Reshaping a minibinder for an SprT-like protein

The target is an SprT-like domain-containing protein from a Candidatus Moranbacteria bacterium.

Target sequence, possibly a single domain: MKVHIIYDRKRIAKELLFIQKHVNHFTQNDMFFYFPFDAHSALRSDDVQHQIRLDEEKYQIKNAQKTITTAWRKKEHDVFCALQQYNARHKTLTLHNRYDCFLTFYGCYGYYNAPHELFINIDAPIEDMLMTIAHELLHLCIYAKTAQMSYQETEQAVDDLFFKANLHKIFPHYTAQKIKS

Starting minibinder: MKETIEFRVGSREYKVEIIEDENGRTWAYLYRRVGPDEWEILAGMRRFSPKTLVEILEFVARR

Predicted complex (target, then binder):
């Protein structure tokens, strides 16, 4: 089982429409999101491409991609071993052989698109990015069970799983989200 | 924690809402006033800093 760390400019541009449609969800839940465009105007291709090129340079995206890939690889075996051990006992997880992790500049710190895609904002310390990859991976592992849950219930279920599967031994600085009501 | 900065550019009123989470991370929401007690979200901003405020003012000025 493997997570592929991907930078794809076309996918970043496509996901801006998703982010734009969800701005009220982000503010209603006090979620960080980065969206340096007018939420009420059509996204102009030239403005989007210009901003993406600025952010590619600002974050030195090719070097960032290498750095996060190397750091994740050091932990990946232990993460999937822990998940496989948990699933051997409980049989409650959906595990895939391949996951695609898209790096982005925009939106919240992380999100997922079932069955096997996740998105990570690169504007965070490396350790936080690794913990976010693990967090979003857990969303994908339990998606079928959480599809009918509220945002708050879903995030609680993911945090509970993180500790019950012993991922906190791999990521000792992971903290459960306190979701404001 | 939330702090708010309101400002006017011509006849347009804006609000920056600054949020800090439990881990000390900060970010900002940029709103435009659309009624007496009604705001609409325009943009989400990264870490609040003097540089972010300049970016917000430039964003508003382009409109």
């Amino acid at each position: 089982m493997k997570v592929h760390i991907i930078y794809d400019r076309k996918r970043i541009a496509k996901e801006l429409l998703f982010i734009q449609k969800h701005v009220n969800h982000f503010t209603q839940n006090d979620m960080f999101f980065y969206f340096p465009f007018d939420a009420h105007s059509a996204l102009r291709s030239d403005d989007v491409q210009h901003q993406i090129r600025l952010d590619e340079e600002k974050y030195q995206i090719k070097n960032a991609q290498k750095t996060i890939t190397t750091a994740w690889r050091k932990k990946e075996h232990d993460v999937f071993c822990a998940l496989q051990q948990y699933n051997a006992r409980h049989k409650t997880l959906t595990l895939h052989n391949r996951y695609d992790c898209f790096l982005t500049f925009y939106g919240c710190y992380g999100y997922y698109n079932a069955p096997h895609e996740l998105f990570i904002n690169i504007d965070a310390p490396i350790e936080d990015m690794l913990m976010t990859i693990a967090h979003e991976l857990l969303h994908l592992c339990i998606y079928a069970k959480t599809a009918q849950m509220s945002y708050q219930e879903t995030e609680q279920a993911v945090d509970d799983l993180f500790f019950k599967a012993n991922l906190h031994k791999i990521f000792p600085h992971y903290t459960a989200q306190k979701i404001k009501s | 924690m939330k702090e708010t900065i309101e400002f006017r550019v011509g006849s347009r009123e804006y609000k920056v809402e600054i949020i800090e989470d439990e881990n000390g991370r900060t970010w900002a929401y940029l709103y435009r006033r659309v009624g007496p007690d009604e705001w609409e979200i325009l943009a989400g901003m990264r870490r609040f800093s003097p540089k972010t405020l300049v970016e917000i003012l430039e964003f508003v000025a382009r409109r």

All structures and binding changes here are computed predictions, unconfirmed by measurement.

The first mutant, I41L in the binder's fourth strand, is a far poorer predicted binder than the starting design, which remains the incumbent, the design to beat. I41 rests against target V23, T27 and F33, and its backbone hydrogen-bonds to target H40. Leucine keeps all of this, so the contacts don't explain the size of the drop. Isoleucine branches closer to the backbone, which may suit both the strand and this patch better.

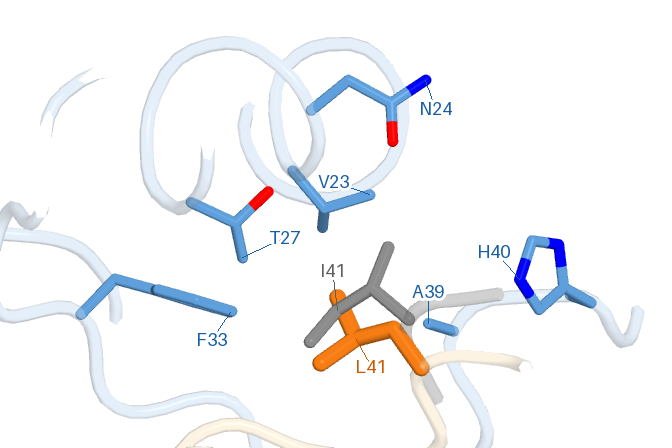
I41L beside target V23, T27, F33 and H40, with the old side chain in gray, the new one in orange and target residues in blue. Here and below, any dashes link polar atoms that lie close in one sampled model; the discussion ignores those that don't recur across predictions.

W27Y, in the third strand, leaves predicted binding about where it was. Tyrosine lies against target M31 and F32 as tryptophan does, and adds a hydrogen bond to the backbone of target D30. A smaller ring seems sufficient, but the extra bond brings no net gain, and the substitution is not kept.

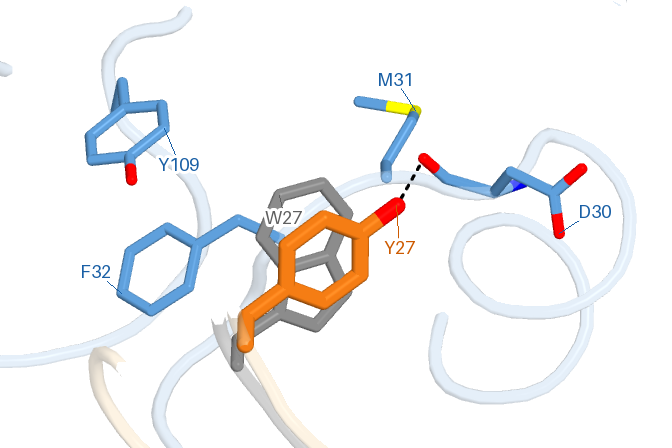
W27Y with target D30, M31, F32 and Y109.

With M1D, at the start of the first strand, the model sees no real change. Neither methionine nor aspartate makes lasting contact with the target, which probably explains the tolerance. The incumbent stays.

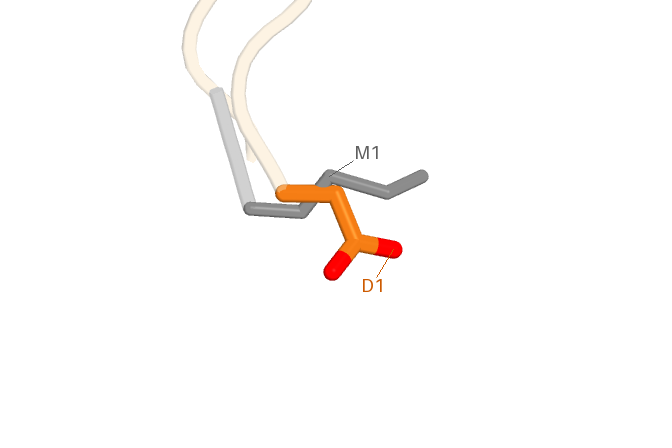
M1D, with no target residue near enough to draw.

R63H, at the binder's C-terminus, is about as likely to bind as the incumbent, by the model. Arginine forms a salt bridge with target D38, whereas histidine simply touches it. A charge pair at a chain end may be too mobile to be worth much. R63 is retained.

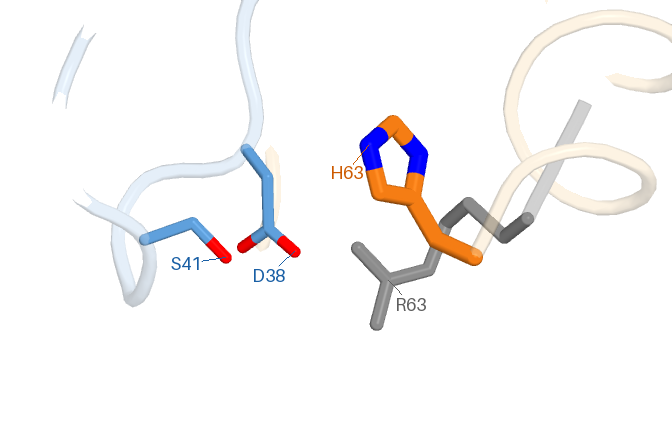
R63H near target D38 and S41.

R46L, in the loop after the fourth strand, gives a much poorer predicted binder. R46 lies against target F32, Y34 and Y59, hydrogen-bonds to Y59 and the backbone of F105, and forms a salt bridge with D123, although the target's positive K58 is close by. Arginine suits such a site, with a long stem for the aromatic rings and a charged tip for the polar groups. Leucine offers only a short hydrophobic surface, and the model can no longer place the binder reliably.

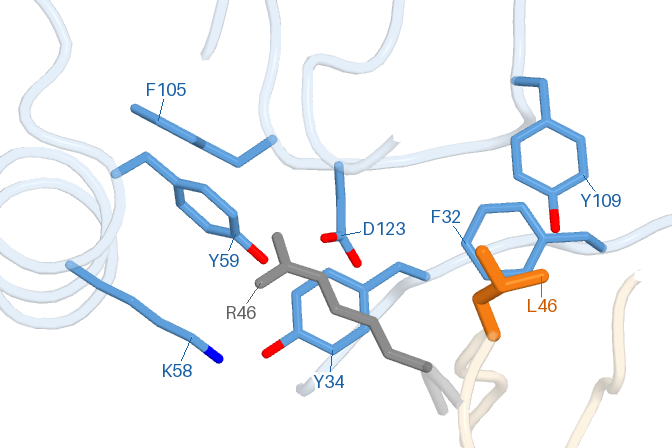
R46L overlaid on the incumbent's pose, among target F32, Y34, Y59, F105 and D123.

Aspartate at the same position, R46D, also makes binding far less likely by the model, with no dependable placement. A negative charge might seem a match for target K58, but aspartate lacks arginine's reach and hydrogen-bond donors, and could repel target D123. The incumbent keeps R46.

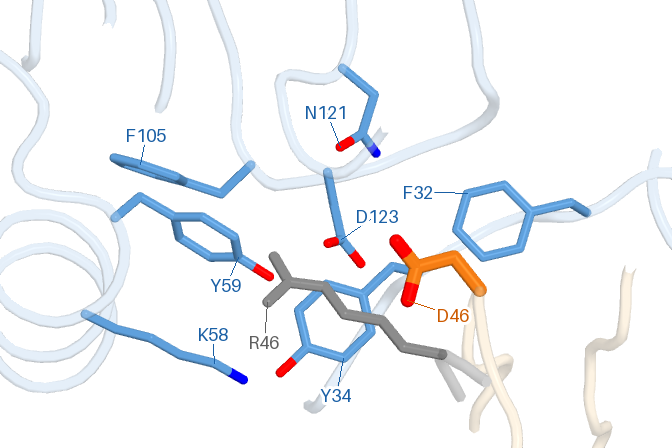
R46D overlaid on the incumbent's pose, near target K58, Y59, F105 and D123.

G44I, in the fourth strand, is a far poorer predicted binder. G44 makes a backbone-to-backbone hydrogen bond with target F35, as binder L42 does with target A39, so the main chains run close together here. With isoleucine the model finds no convincing complex, plausibly because a branched side chain holds them apart.

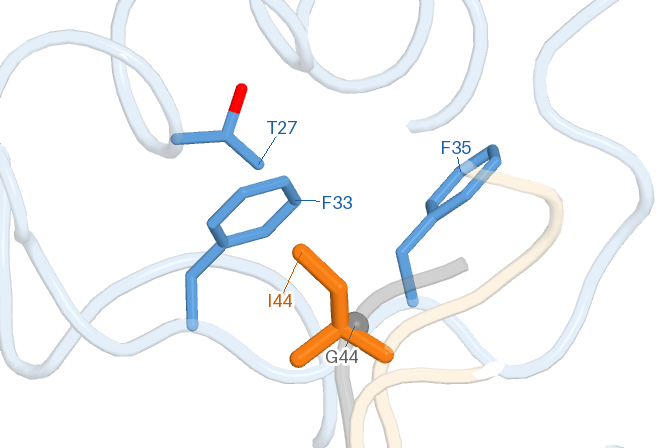
G44I with target T27, F33 and F35.

By the model, G44R is likewise much less likely to bind, and its placement is uncertain. Arginine is flexible and charged where isoleucine is stiff and hydrophobic, so their similar fate suggests a shortage of room. Glycine stays.

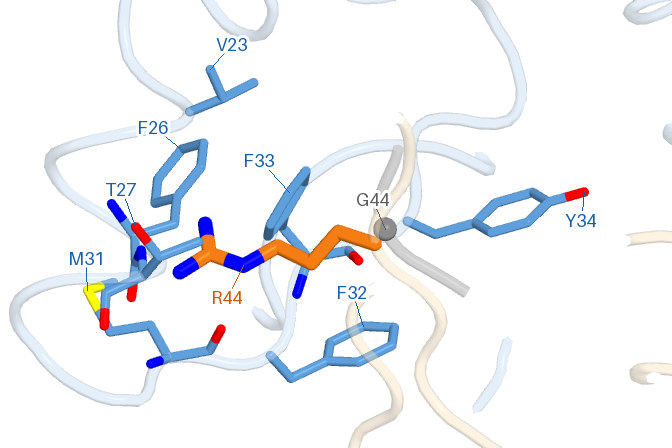
G44R overlaid on the incumbent's pose, near target F26, T27, M31, F32 and F33.

Back in the third strand, W27F is an essentially equal predicted binder and is not adopted. Phenylalanine preserves the contacts with target M31 and F32 and also reaches D30. All three aromatic residues perform alike, suggesting that a ring over this hydrophobic patch is enough. The salt bridge between binder R63 and target D38 disappears here, another sign that it is dispensable.

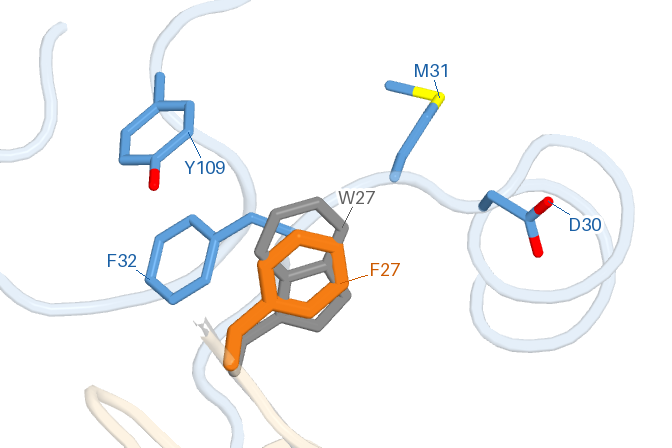
W27F against target D30, M31, F32 and Y109.

R25E, also in the third strand, yields a much poorer predicted binder that the model cannot position with confidence. R25 leans on target Y109 and forms a salt bridge with target D128. Glutamate would set one negative charge near another and offer less surface to the tyrosine, and either could account for the loss.

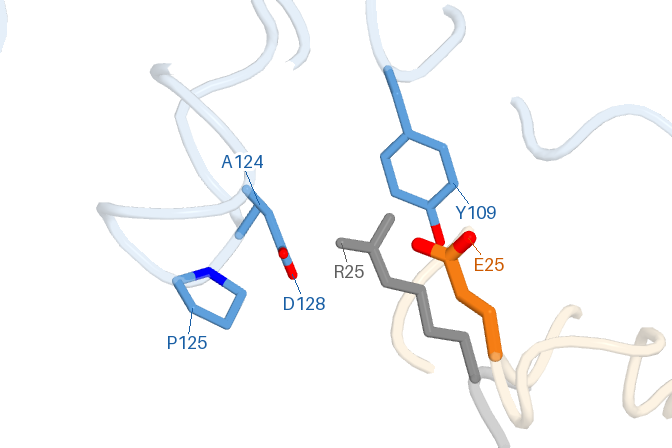
R25E overlaid on the incumbent's pose, near target Y109, P125 and D128.

Y29F, further along that strand, is less likely to bind by the model. The tyrosine hydrogen-bonds to the backbone of target F26 and M31 while touching T27, M31 and F33. Phenylalanine lacks the hydroxyl and sits against target F32 and F33 instead. Other contacts shift too: binder I19 and D21 meet target F32, and binder K2 loses its salt bridge with target D30. The hydroxyl appears to hold this part of the binder in register, and Y29 stays.

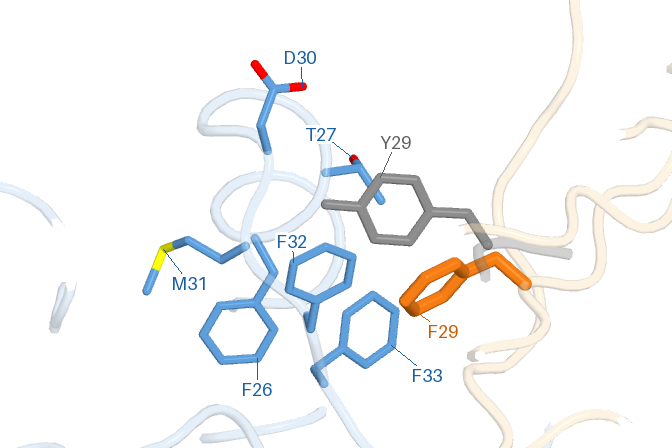
Y29F among target F26, T27, M31, F32 and F33.

Together, M45L at the end of the fourth strand and R46I beside it make a poorer predicted binder. M45 only grazes target F32, F33 and Y34, while leucine contacts target P36. I46 still touches target F32, Y34 and D123 but forfeits arginine's hydrogen bonds and salt bridge. That loss is the likely cause, given the other substitutions at 46. This drop is milder than theirs, though the paired change hides which residue softens it.

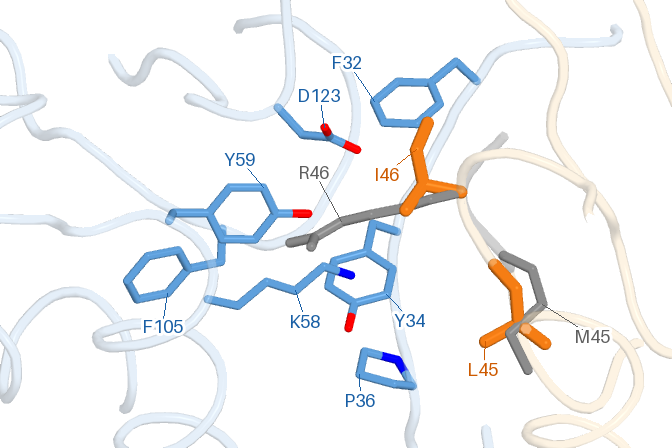
M45L and R46I with target F32, Y34, P36, Y59 and D123.

E22H, in the loop before the third strand, makes no appreciable difference to predicted binding. Glutamate contacts target K178, whereas histidine only brushes it and A176. This contact seems to contribute little, and the incumbent is unchanged.

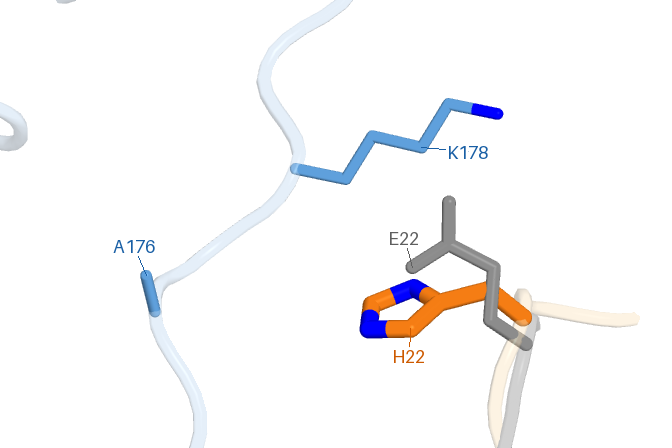
E22H near target A176 and K178.

The fourth-strand mutant E40Q is neither more nor less likely to bind, by the model. Glutamine keeps glutamate's contact with target H40 and adds a hydrogen bond to it. As with W27Y, a new bond does not advance the design, perhaps because it merely replaces one made with water.

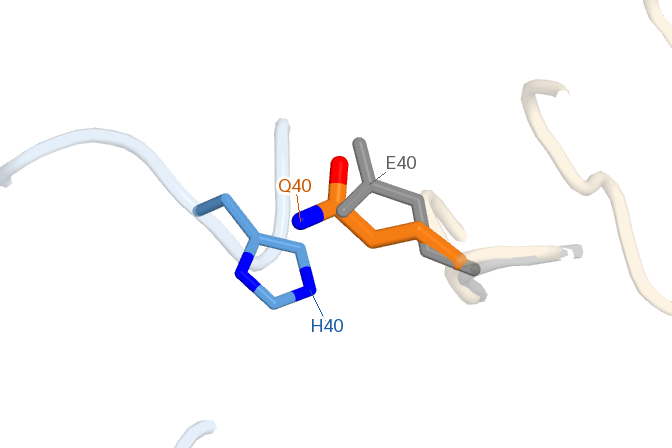
E40Q beside target H40.

Combining M45R in the fourth strand with R63F at the C-terminus produces a far poorer predicted binder with no trustworthy placement. The pair puts a long charged side chain near target F32, F33 and Y34 and removes the salt bridge to target D38. Since that bridge can be spared, M45R is the likelier culprit, but neither substitution is tested alone. Both are dropped.

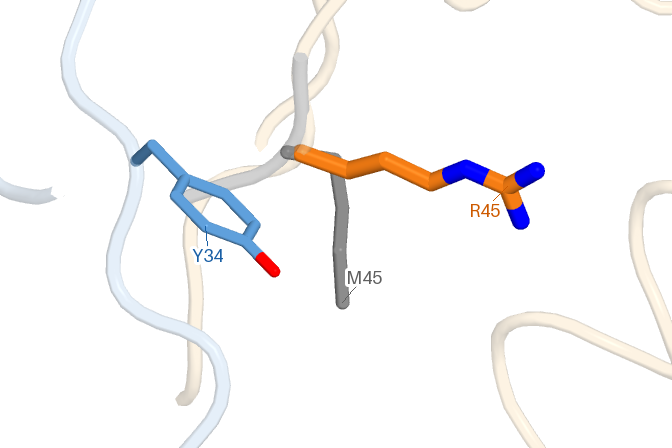
M45R next to target Y34.

R32D, in the third strand, is a better predicted binder and becomes the incumbent. The arginine makes only glancing contact with target D38 and H40, and aspartate has no persistent target contact at all. The contacts don't explain the gain, which may arise within the binder itself.

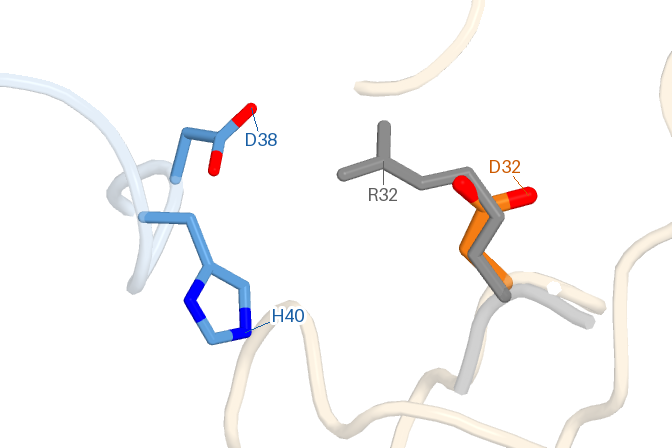
R32D with target D38 and H40.

Added to that design, the fourth-strand substitution E40R is more likely to bind by the model and is carried forward. Arginine touches target H40 just as glutamate did, so no new partner accounts for it. Removing the negative charge with glutamine made no difference in the earlier background, which hints that arginine's length or positive charge helps, possibly by complementing the binder's new D32.

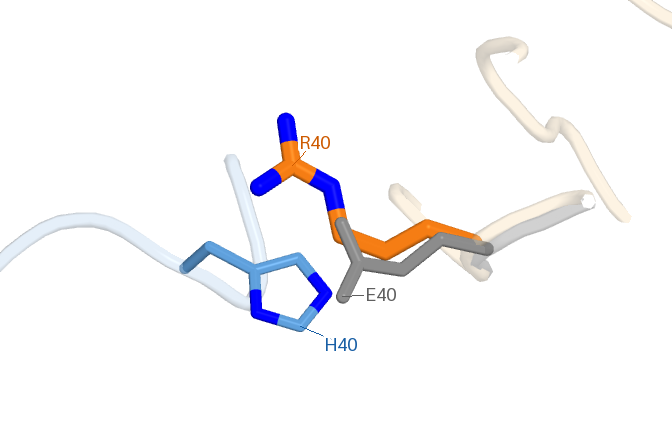
E40R beside target H40.

K2R in the first strand, together with F59L in the helix, gives a better predicted binder, and the pair joins the incumbent. R2 preserves lysine's salt bridge with target D30. L59 keeps phenylalanine's contacts with target P36 and F37 but lets go of D38, and binder E55 gains a hydrogen bond to target Y34. The smaller side chain may let the helix settle more comfortably, though the credit cannot be divided between the substitutions.

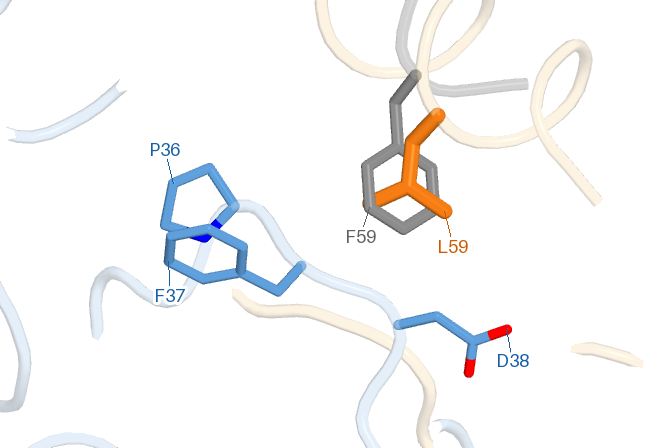
F59L with target P36, F37 and D38.

This design, carrying K2R, R32D, E40R and F59L, is the best overall. It is a far better predicted binder than the start, and its interface is modelled with confidence.

Final sequence: MRETIEFRVGSREYKVEIIEDENGRTWAYLYDRVGPDEWRILAGMRRFSPKTLVEILELVARR

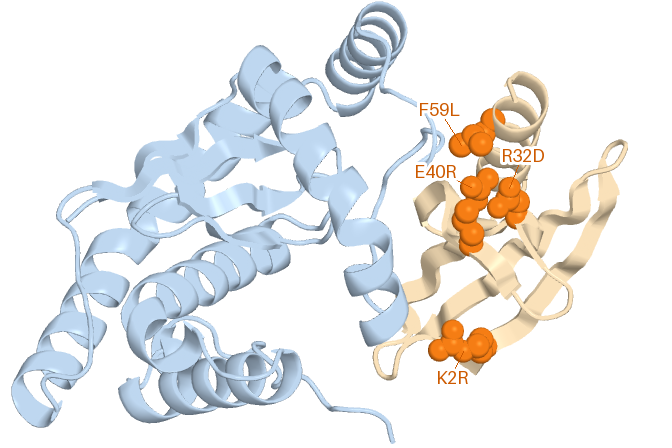
The whole final complex, with the target in pale blue, the binder in pale orange and the side chains that differ from the start as orange spheres.

The predictions favor a binder that lays a strand along the target's loop from D30 to H40, with backbone hydrogen bonds from binder positions 41, 42 and 44. They favor glycine at 44, where bulky side chains should be avoided, and isoleucine at 41, where even leucine is costly. Binder position 46 wants arginine, to span the target's aromatic residues and reach D123, and position 29 wants tyrosine, whose hydroxyl meets the target's backbone. At 27, tryptophan, tyrosine and phenylalanine all serve to cover target M31 and F32. Arginine is preferred to an acid at 25, beside target Y109, although its salt bridge to D128 is absent from the final model. Arginine at 45 is suspect.

Around this core, the model favors aspartate at binder position 32, arginine at 40, and arginine at 2 in combination with leucine at 59, facing target D30 and P36/F37 respectively. Binder positions 1, 22 and 63 tolerate the single substitutions tried, and an extra hydrogen bond at 27 or 40 is not enough to improve predicted binding.